Antibody Fv variants against a bacterial thioesterase-like protein

The starting design is an antibody Fv modelled against a bacterial fluoroacetyl-CoA-specific thioesterase-like domain-containing protein.

Target sequence: MKTESLMPGLTRTQTYETGERMRATQLQSDVFSTPAMIGLMEGTCVRLTEPFLDENEQTVGIHVDVYHTAATKIGQSVTITAELLEVKGNKIRYAVTAKNDSGTQIGHGTHWRAVINTKKFSKE

Starting design: VH: QVQLVQSGAEVKKPGASVKVSCKASGYTITDYIMNWMRQAPGQGLEWMGWIFAKNGKITYADKFQGRVTFTLDTSISTAYMELSRLRSDDTAVYYCARNGSISESPRVPTIWGQGTLVTVSS VL: DVVMTQSPLSLPVTLGQPASISCRSSQSLQRGLGLIYLHWYLQKPGQSPQLLIYEASQRFSGVPDRFSGSGSGTDFTLKISRVEAEDVGVYYCMQTLNGKYTFGQGTKLEIK

Backbone model:
């Protein structure tokens, strides 16, 4: 990992179209689920730091602290912004936000990921 | 506007080397991944590798490892691909292509040069 | 190491009709809900390739909504709901898993 290149303030913004696999299955409505929002937030964090990792490195999620503050109808888009907040050893902390098509913030919080060596985690 | 302009067509003999240039304008060349691809006549696209100067990382496709070198000259915003020990099956159009920024999606080749025909013949 | 297989390799289509192109990978290209490493390109005659769909289903800026992508794991599909004359060209799927890219063989779409 090149820690000199992983500086606080790095950001990534990505827009996702929501679909059936992202629906809150507990409701009989077309509402974008909290687990799906968290999944998209995690994915955006992964993509933010992925270019700075060594060839045999990936990140794994270790902590999620987010709020899902407004409903979004499936079929609308969700825009996720991830920001690198700090690097502490092999751990990276991110701020995450989510907005829907109307510009409403629908989620926010923080996320920690740990850098791992994929060869040591590989099964033979 | 963001633009990639490549050097002109080249004719080479087997065993020679070729160095194709790709001049970038409208952005800072070290902030983005630069890819090299090729396409033999009537054939599909083949990825050769990429260079990301911001973190010093270069990745070559296994097929070209040992024969290809990617470099940058940041003073003139130009990327280079050099392929050595040319064979007749290296005849192709060679493309440079920039990924989207690390801060925006998509992080895949989105801006392409016009291509450079390299012909290898006896 | 990732092998990408497209079908069909040649696709004649009547103008205004739907078209569908399949892409299969030798390994899963999905590591999470929003972590899909499969993309689609179009190369029109005489042009450099252009991005259509990234991450299986996300349309690139300026791509008409008649183009859609779907799939997960190892099986992916590009669909055109109504083929127009400007859609003629060769379509490639491309994977970016582990930072090394591989294109499929290409599918040549023609108006019959």
């Amino acid at each position: 990992m090149k820690t000199e290149s992983l500086m606080p303030g790095l950001t990534r913004t990505q827009t996702y179209e929501t679909g059936e696999r992202m629906r809150a299955t507990q409701l009989q409505s077309d509402v974008f689920s909290t687990p799906a929002m968290i999944g998209l937030m995690e994915g955006t964090c992964v993509r933010l730091t992925e270019p700075f990792l060594d060839e045999n490195e990936q990140t794994v999620g270790i902590h999620v602290d987010v709020y899902h503050t407004a409903a979004t109808k499936i079929g609308q888009s969700v825009t996720i912004t991830a920001e690198l907040l700090e690097v502490k050893g092999n751990k990276i902390r991110y701020a995450v936000t989510a907005k829907n098509d109307s510009g409403t913030q629908i989620g926010h919080g923080t996320h920690w990921r740990a850098v791992i060596n994929t060869k040591k985690f590989s099964k033979e | 506007q963001v633009q990639l302009v490549q050097s002109g067509a080249e004719v080479k003999k087997p065993g020679a080397s070729v160095k194709v240039s790709c001049k970038a304008s409208g952005y800072t060349i070290t902030d983005y991944i630069m890819n090299w691809m090729r396409q033999a006549p009537g054939q599909g696209l083949e990825w050769m590798g990429w260079i990301f100067a911001k973190n010093g990382k270069i990745t070559y496709a296994d097929k070209f490892q040992g024969r290809v070198t990617f470099t940058l000259d940041t003073s003139i915003s130009t990327a280079y691909m050099e392929l050595s020990r040319l064979r007749s099956d290296d005849t192709a159009v060679y493309y440079c292509a920039r990924n989207g920024s690390i801060s925006e999606s998509p992080r895949v080749p989105t801006i392409w040069g016009q291509g450079t025909l390299v012909t290898v013949s006896s | 190491d990732v092998v990408m297989t497209q079908s069909p390799l040649s696709l004649p289509v009547t103008l205004g009709q739907p078209a569908s192109i399949s892409c299969r990978s030798s390994q899963s290209l999905q590591r999470g809900l929003g972590l899909i490493y499969l993309h689609w390109y179009l190369q029109k005659p005489g042009q450099s390739p252009q991005l259509l769909i990234y991450e299986a289903s996300q349309r690139f800026s300026g791509v008409p909504d008649r183009f859609s992508g779907s799939g997960s794991g190892t099986d992916f599909t590009l669909k055109i709901s109504r083929v127009e004359a400007e859609d003629v060209g060769v379509y490639y799927c491309m994977q970016t898993l582990n930072g090394k890219y591989t294109f499929g063989q290409g599918t040549k779409l023609e108006i019959k």

All structures and binding effects described here are computed, not measured. Binder residues carry the label VH or VL and are numbered sequentially along each chain, not by an antibody scheme.

CDR-H3 lies along a target strand, where VH Ser103 pairs its backbone with target Thr13. CDR-L1 sets VL Leu33 and VL Leu35 against a mostly helical surface. CDR-H2 sits near target Pro51 and Leu53, while CDR-L2 reaches target Gln14, Glu17 and Arg47. Each step edits the best design so far, called the incumbent, and is compared with it.

1. What does VH S105P do to a CDR-H3 position where serine rests against target Gln14? Prediction: The variant underperforms in silico by a wide margin, and the starting design remains the incumbent. No reliable bound arrangement emerges, so there are no new contacts to read. Proline restricts the backbone and removes an amide hydrogen, which the loop may not accommodate in this design.

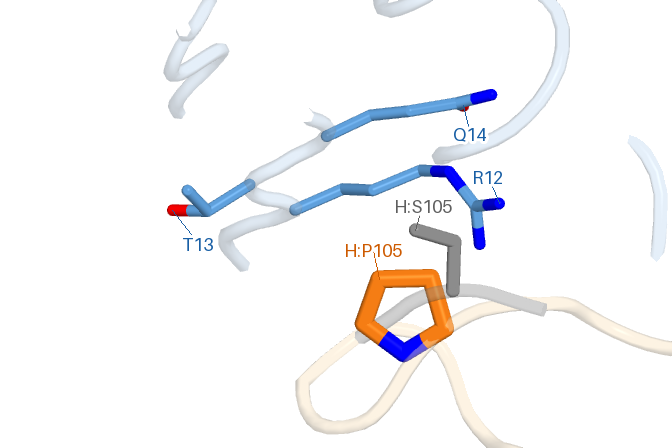
VH S105P laid onto the earlier design's pose near target Arg12, Thr13 and Gln14, with the old side chain gray, the new one orange and target residues blue. These views use one predicted model apiece and draw its polar contacts as dashes; the description keeps to bonds found in a majority of the models.

2. In CDR-L2, VL Gln58 hydrogen-bonds to the backbone of target Glu17. How does VL Q58N compare? Prediction: Predicted binding is greatly reduced, and the edit is dropped. The Fv cannot be placed on the target with confidence. Asparagine keeps the amide but is one methylene shorter, so it may fail to reach that backbone.

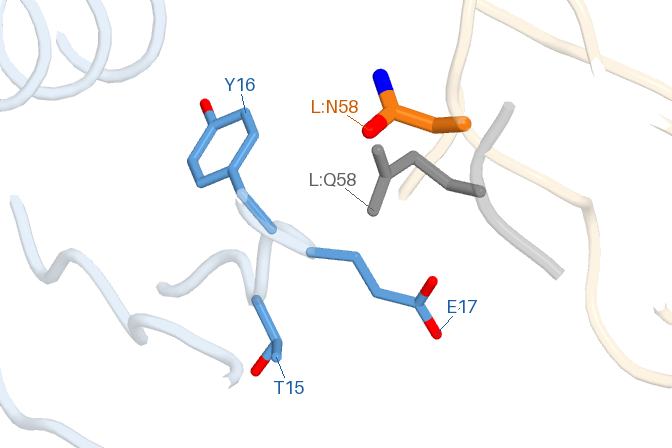
VL Q58N beside target Thr15, Tyr16 and Glu17.

3. What follows from VL R31Y, which replaces a CDR-L1 arginine that only grazes target Gln58? Prediction: This variant is predicted to bind much worse, and the incumbent stays. Its position on the target is uncertain, and so faint an original contact does not explain so large an effect.

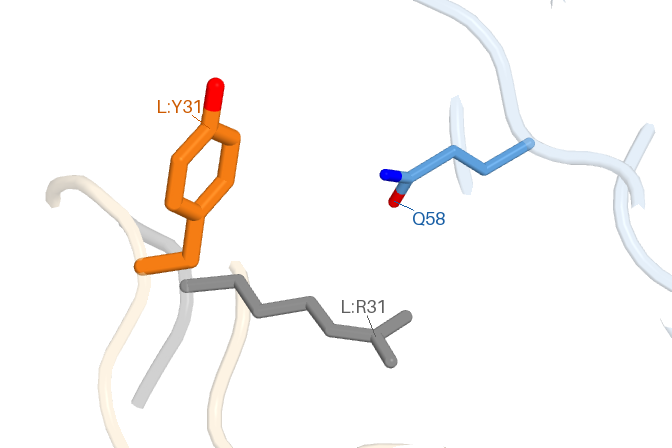
VL R31Y with target Gln58.

4. How does VH S105E fare, putting an acid in place of the serine next to target Gln14? Prediction: The edit is expected to reduce affinity sharply and is set aside. The modelled complex is too uncertain to show contacts. A longer, charged side chain may be hard to fit against the strand while staying hydrated.

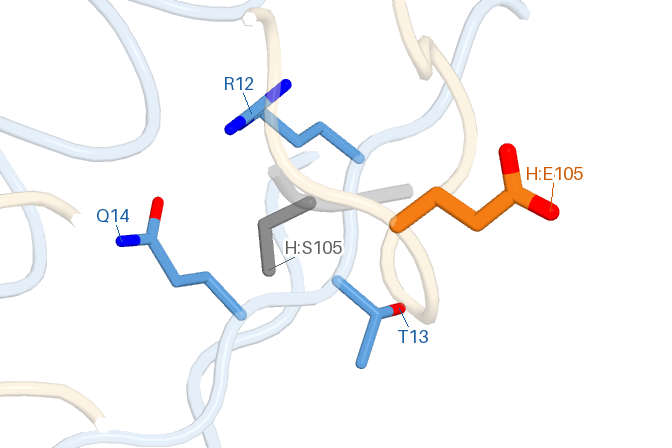
VH S105E laid onto the earlier design's pose, with target Arg12, Thr13 and Gln14.

5. VL Leu33 of CDR-L1 nestles among target Met22, Ala36 and Leu40. What is the effect of VL L33D? Prediction: The variant underperforms heavily in silico and is not kept. It yields no dependable binding geometry. Aspartate probably gives up the nonpolar contact, and burying its charge among these residues would mean shedding water with no polar partner in return.

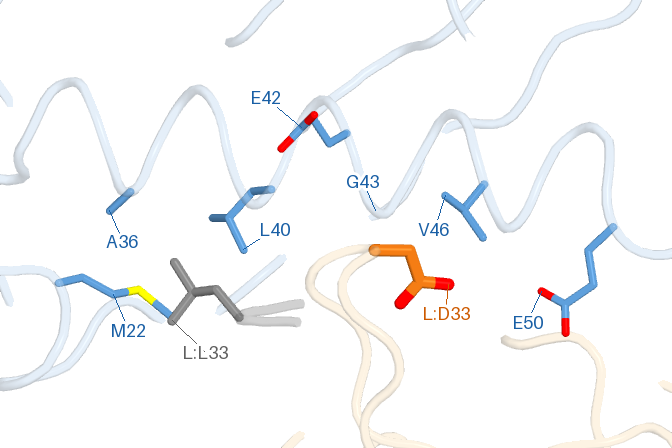
VL L33D overlaid on the earlier design's pose, among target residues including Met22, Ala36 and Leu40.

6. Nearby, VL Leu35 lies across Gly43, Val46 and Arg47 of a target helix. What happens with VL L35K? Prediction: Predicted binding is strongly reduced, so leucine stays. No trustworthy placement is found. Target Gly43 and Val46 offer a surface suited to a nonpolar side chain, and lysine would likely bring an unpaired positive charge there, close to target Arg47.

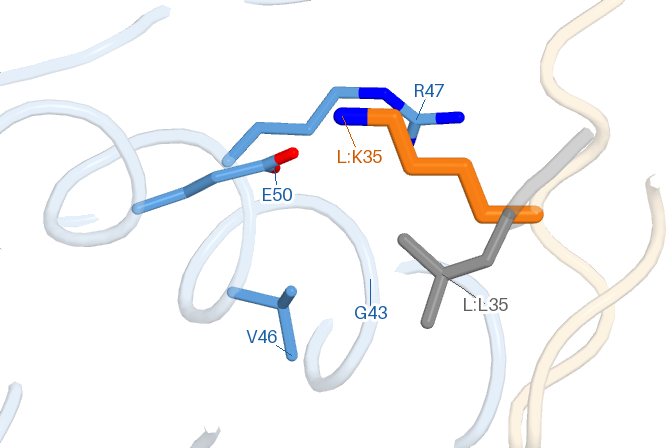
VL L35K overlaid on the earlier design's pose, with target Gly43, Val46, Arg47 and Glu50.

7. In CDR-H2, VH Asn55 hydrogen-bonds through its backbone to target Lys2 and through its side chain to the backbone of target Pro51. What does VH N55A change? Prediction: The variant far outperforms the starting design in silico and becomes the incumbent. VH Ala55 sits against target Phe52. Elsewhere, VH Lys54 gains a backbone hydrogen bond to target Ser5, and VH Arg107 gains contact with target Arg47 and a salt bridge to target Glu50. A small methyl group plausibly suits the aromatic ring better than an amide does and lets neighbouring loops settle.

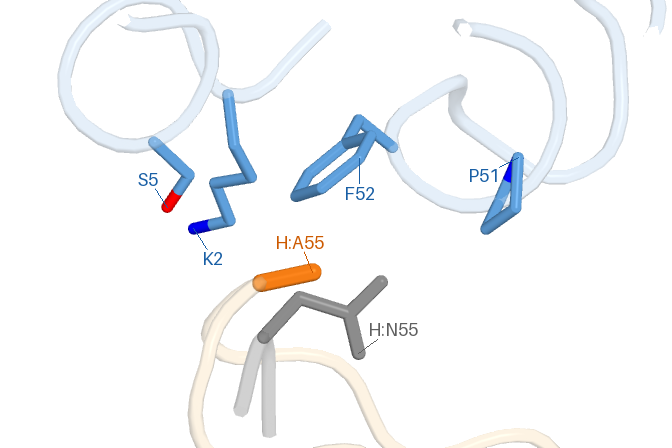
VH N55A with target Lys2, Ser5, Pro51 and Phe52.

8. VL Thr96 in CDR-L3 has no lasting contact with the target. Does VL T96D make a difference? Prediction: The edit is expected to enhance affinity and is carried forward with VH N55A. VL Asp96 forms a salt bridge with target Arg47, while VL Glu55 stops leaning on that arginine. The new charge pair appears to outweigh the lost contact.

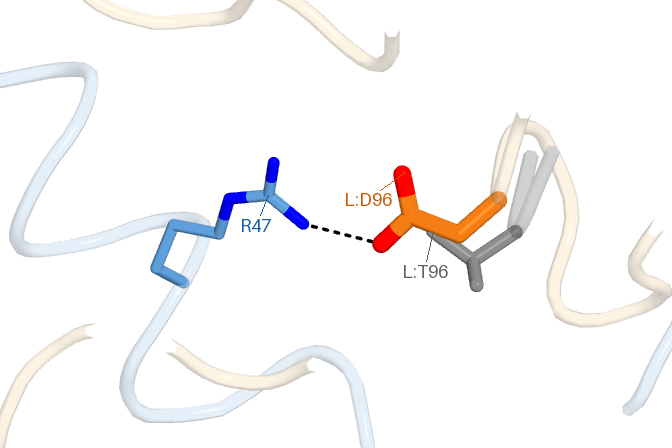
VL T96D with target Arg47.

9. On this incumbent, VH Ser105 still touches target Gln14. How does VH S105P behave here? Prediction: Predicted binding is improved, and proline joins the incumbent. It keeps the contact with target Gln14. VH Lys57 now meets target Phe52 and VL Tyr37 meets target Glu50, while VH Lys54 loses its bond to target Ser5 and VH Arg107 no longer rests on target Arg47. The same edit does badly in step 1, so its effect depends on VH N55A, VL T96D or both. Perhaps stiffening the loop helps only once the surrounding interface holds it in a suitable shape.

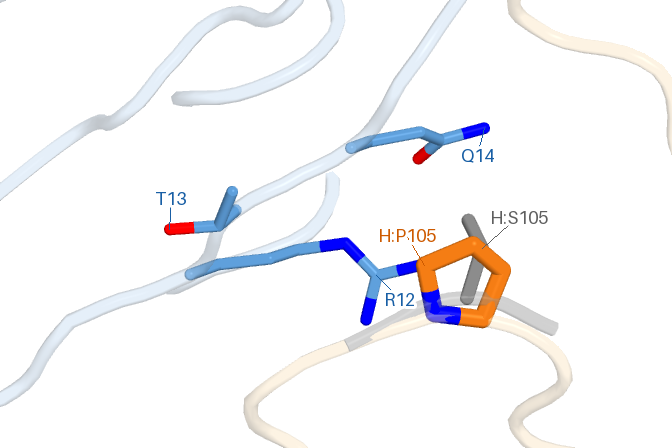
VH S105P beside target Arg12, Thr13 and Gln14.

10. Between the two CDR-L1 leucines, VL Gly34 lightly brushes target Gln14, Tyr16 and Leu40. What comes of VL G34L? Prediction: The variant is predicted to bind far worse, and glycine is retained. VL Leu34 contacts target Ala36, Gly39 and Leu40, and contacts form elsewhere with target Ser5, Glu17 and Gln58. However, VL Leu33 leaves target Met22, and VH Lys57 no longer lies against target Phe52 and Leu53. The added bulk, or the loss of glycine's backbone freedom, probably shifts the Fv out of its better fit.

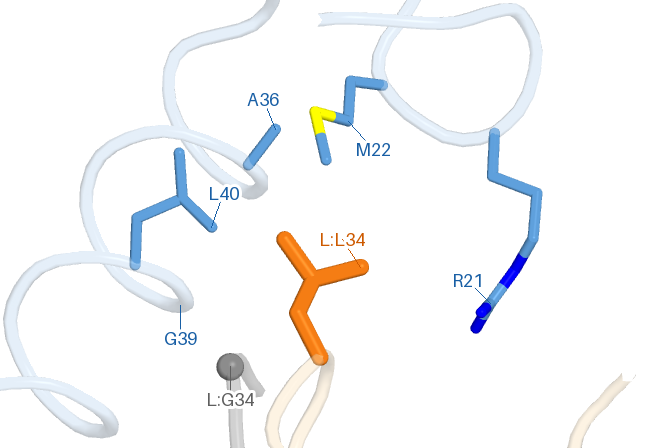
VL G34L, with the old binder laid onto the new pose, near target Met22, Ala36, Gly39 and Leu40.

11. What does VL D96Q do, exchanging the aspartate paired with target Arg47 for a neutral amide? Prediction: A large reduction in affinity is expected, so aspartate stays. The variant has no well-defined position on the target. Glutamine cannot form a salt bridge, and with threonine also ranking below aspartate, the negative charge seems to be what counts.

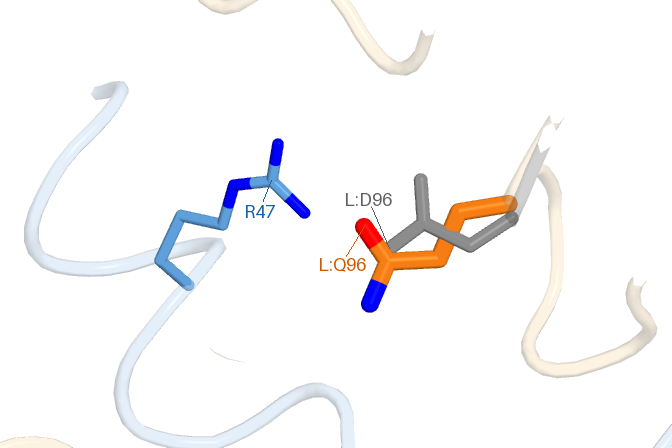
VL D96Q laid onto the earlier design's pose, with target Arg47.

12. VH Ser103 shares a backbone-to-backbone hydrogen bond with target Thr13. How does VH S103N compare? Prediction: Predicted binding is essentially unchanged, and the incumbent keeps serine. VH Asn103 preserves the pairing and adds a hydrogen bond to the backbone of target Thr11. That bond may simply replace one with water, for little net gain.

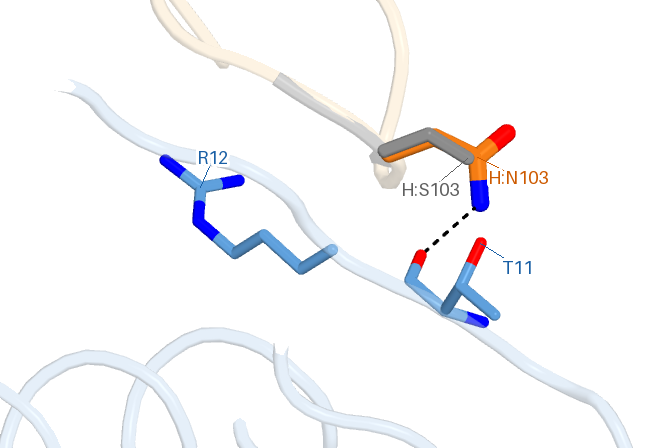
VH S103N with target Thr11 and Arg12.

13. What is the effect of VH P105T, at the proline lying against target Gln14? Prediction: Threonine underperforms proline in silico and is not adopted. It still touches target Gln14 and adds a hydrogen bond to target Arg12, as does the backbone of VH Glu104. VH Lys57 gains a bond to the backbone of target Pro51 but stops resting on target Leu53. In this background, proline's hold on loop shape may be worth more than extra polar contacts.

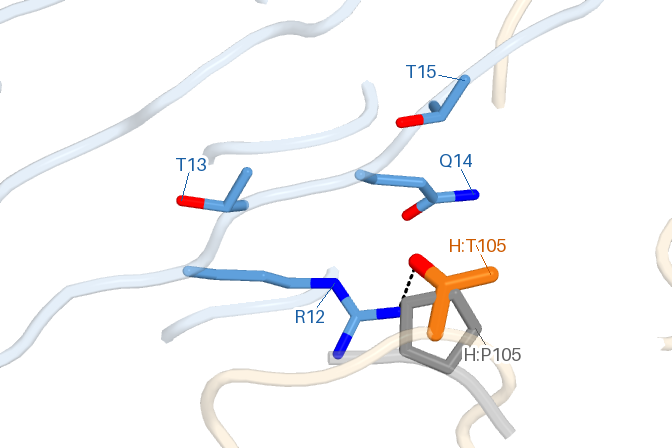
VH P105T with target Arg12, Thr13, Gln14 and Thr15.

14. How does VH S103E affect the position whose backbone pairs with target Thr13? Prediction: The variant is predicted to bind much worse, leaving the incumbent in place. VH Glu103 makes no persistent target contact. VH Ile102 loses its backbone bond to target Arg12 and picks up target Thr11 and Leu48. VH Lys57 stops lying against target Phe52 and Leu53, though VH Lys54 regains its bond to target Ser5. Since asparagine is tolerated, glutamate's charge or extra length probably upsets the strand pairing.

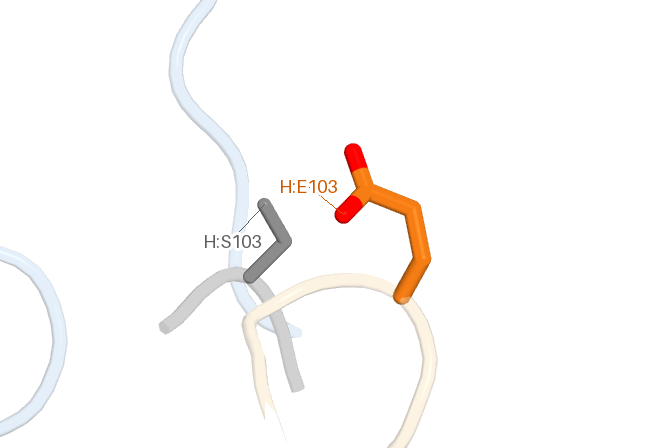
VH S103E, with the old binder laid onto the new pose and no target residue close enough to draw.

15. In CDR-H3, VH Arg107 forms a salt bridge with target Glu50, bonds to the backbone of target Arg47 and touches target Pro51, while sitting near the positive charges of target Arg12 and Arg47. What does VH R107Y do? Prediction: Predicted binding is reduced, and arginine stays. VH Tyr107 keeps only the contact with target Pro51, and VH Lys57 no longer rests on target Phe52 and Leu53. The lost salt bridge and hydrogen bond seem to matter more than any relief from charge repulsion.

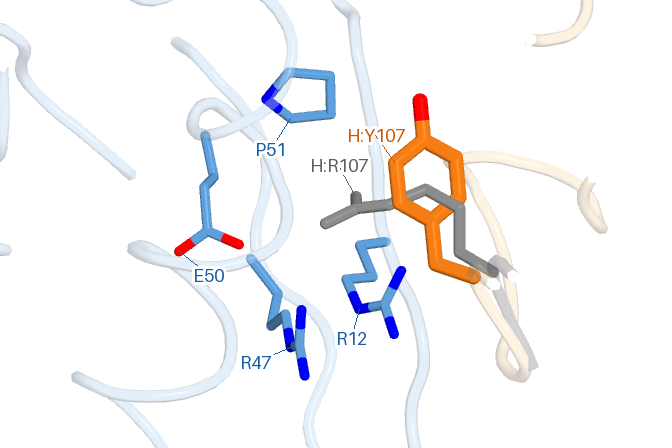
VH R107Y with target Arg12, Arg47, Glu50 and Pro51.

The highest-ranked design carries VH N55A/S105P and VL T96D. It is predicted to bind far better than the starting design, and its interface is modelled with confidence.

Final design: VH: QVQLVQSGAEVKKPGASVKVSCKASGYTITDYIMNWMRQAPGQGLEWMGWIFAKAGKITYADKFQGRVTFTLDTSISTAYMELSRLRSDDTAVYYCARNGSISEPPRVPTIWGQGTLVTVSS VL: DVVMTQSPLSLPVTLGQPASISCRSSQSLQRGLGLIYLHWYLQKPGQSPQLLIYEASQRFSGVPDRFSGSGSGTDFTLKISRVEAEDVGVYYCMQDLNGKYTFGQGTKLEIK

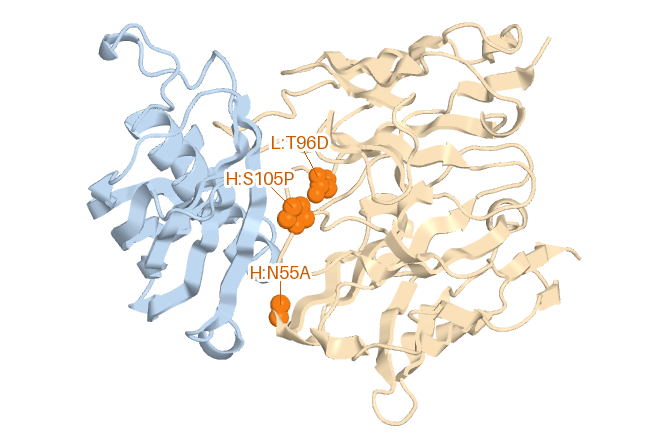
The whole final complex, with the target pale blue, the binder pale orange and side chains that differ from the start as orange spheres.

What does this target want from a binder? On its helical surface, the predictions favor leucines at VL 33 and VL 35, with glycine between them. Around target Phe52 they favor a small nonpolar residue at VH 55, alongside contacts from VH Phe52, Lys57 and Ile102, which are not varied here. The charged patch is best met by opposite charges: VL Asp96 for target Arg47 and VH Arg107 for target Glu50. Along the strand, they favor backbone pairing, with serine or asparagine at VH 103, and proline at VH 105 when VH Ala55 and VL Asp96 are present.

The predictions argue against aspartate at VL 33, lysine at VL 35, bulk at VL 34, a neutral residue at VL 96, tyrosine at VH 107 and glutamate at VH 103 or VH 105. VL R31Y and VL Q58N are also disfavored, though tested only on the starting design. Added contacts alone do not ensure better predicted binding, especially when they displace existing ones.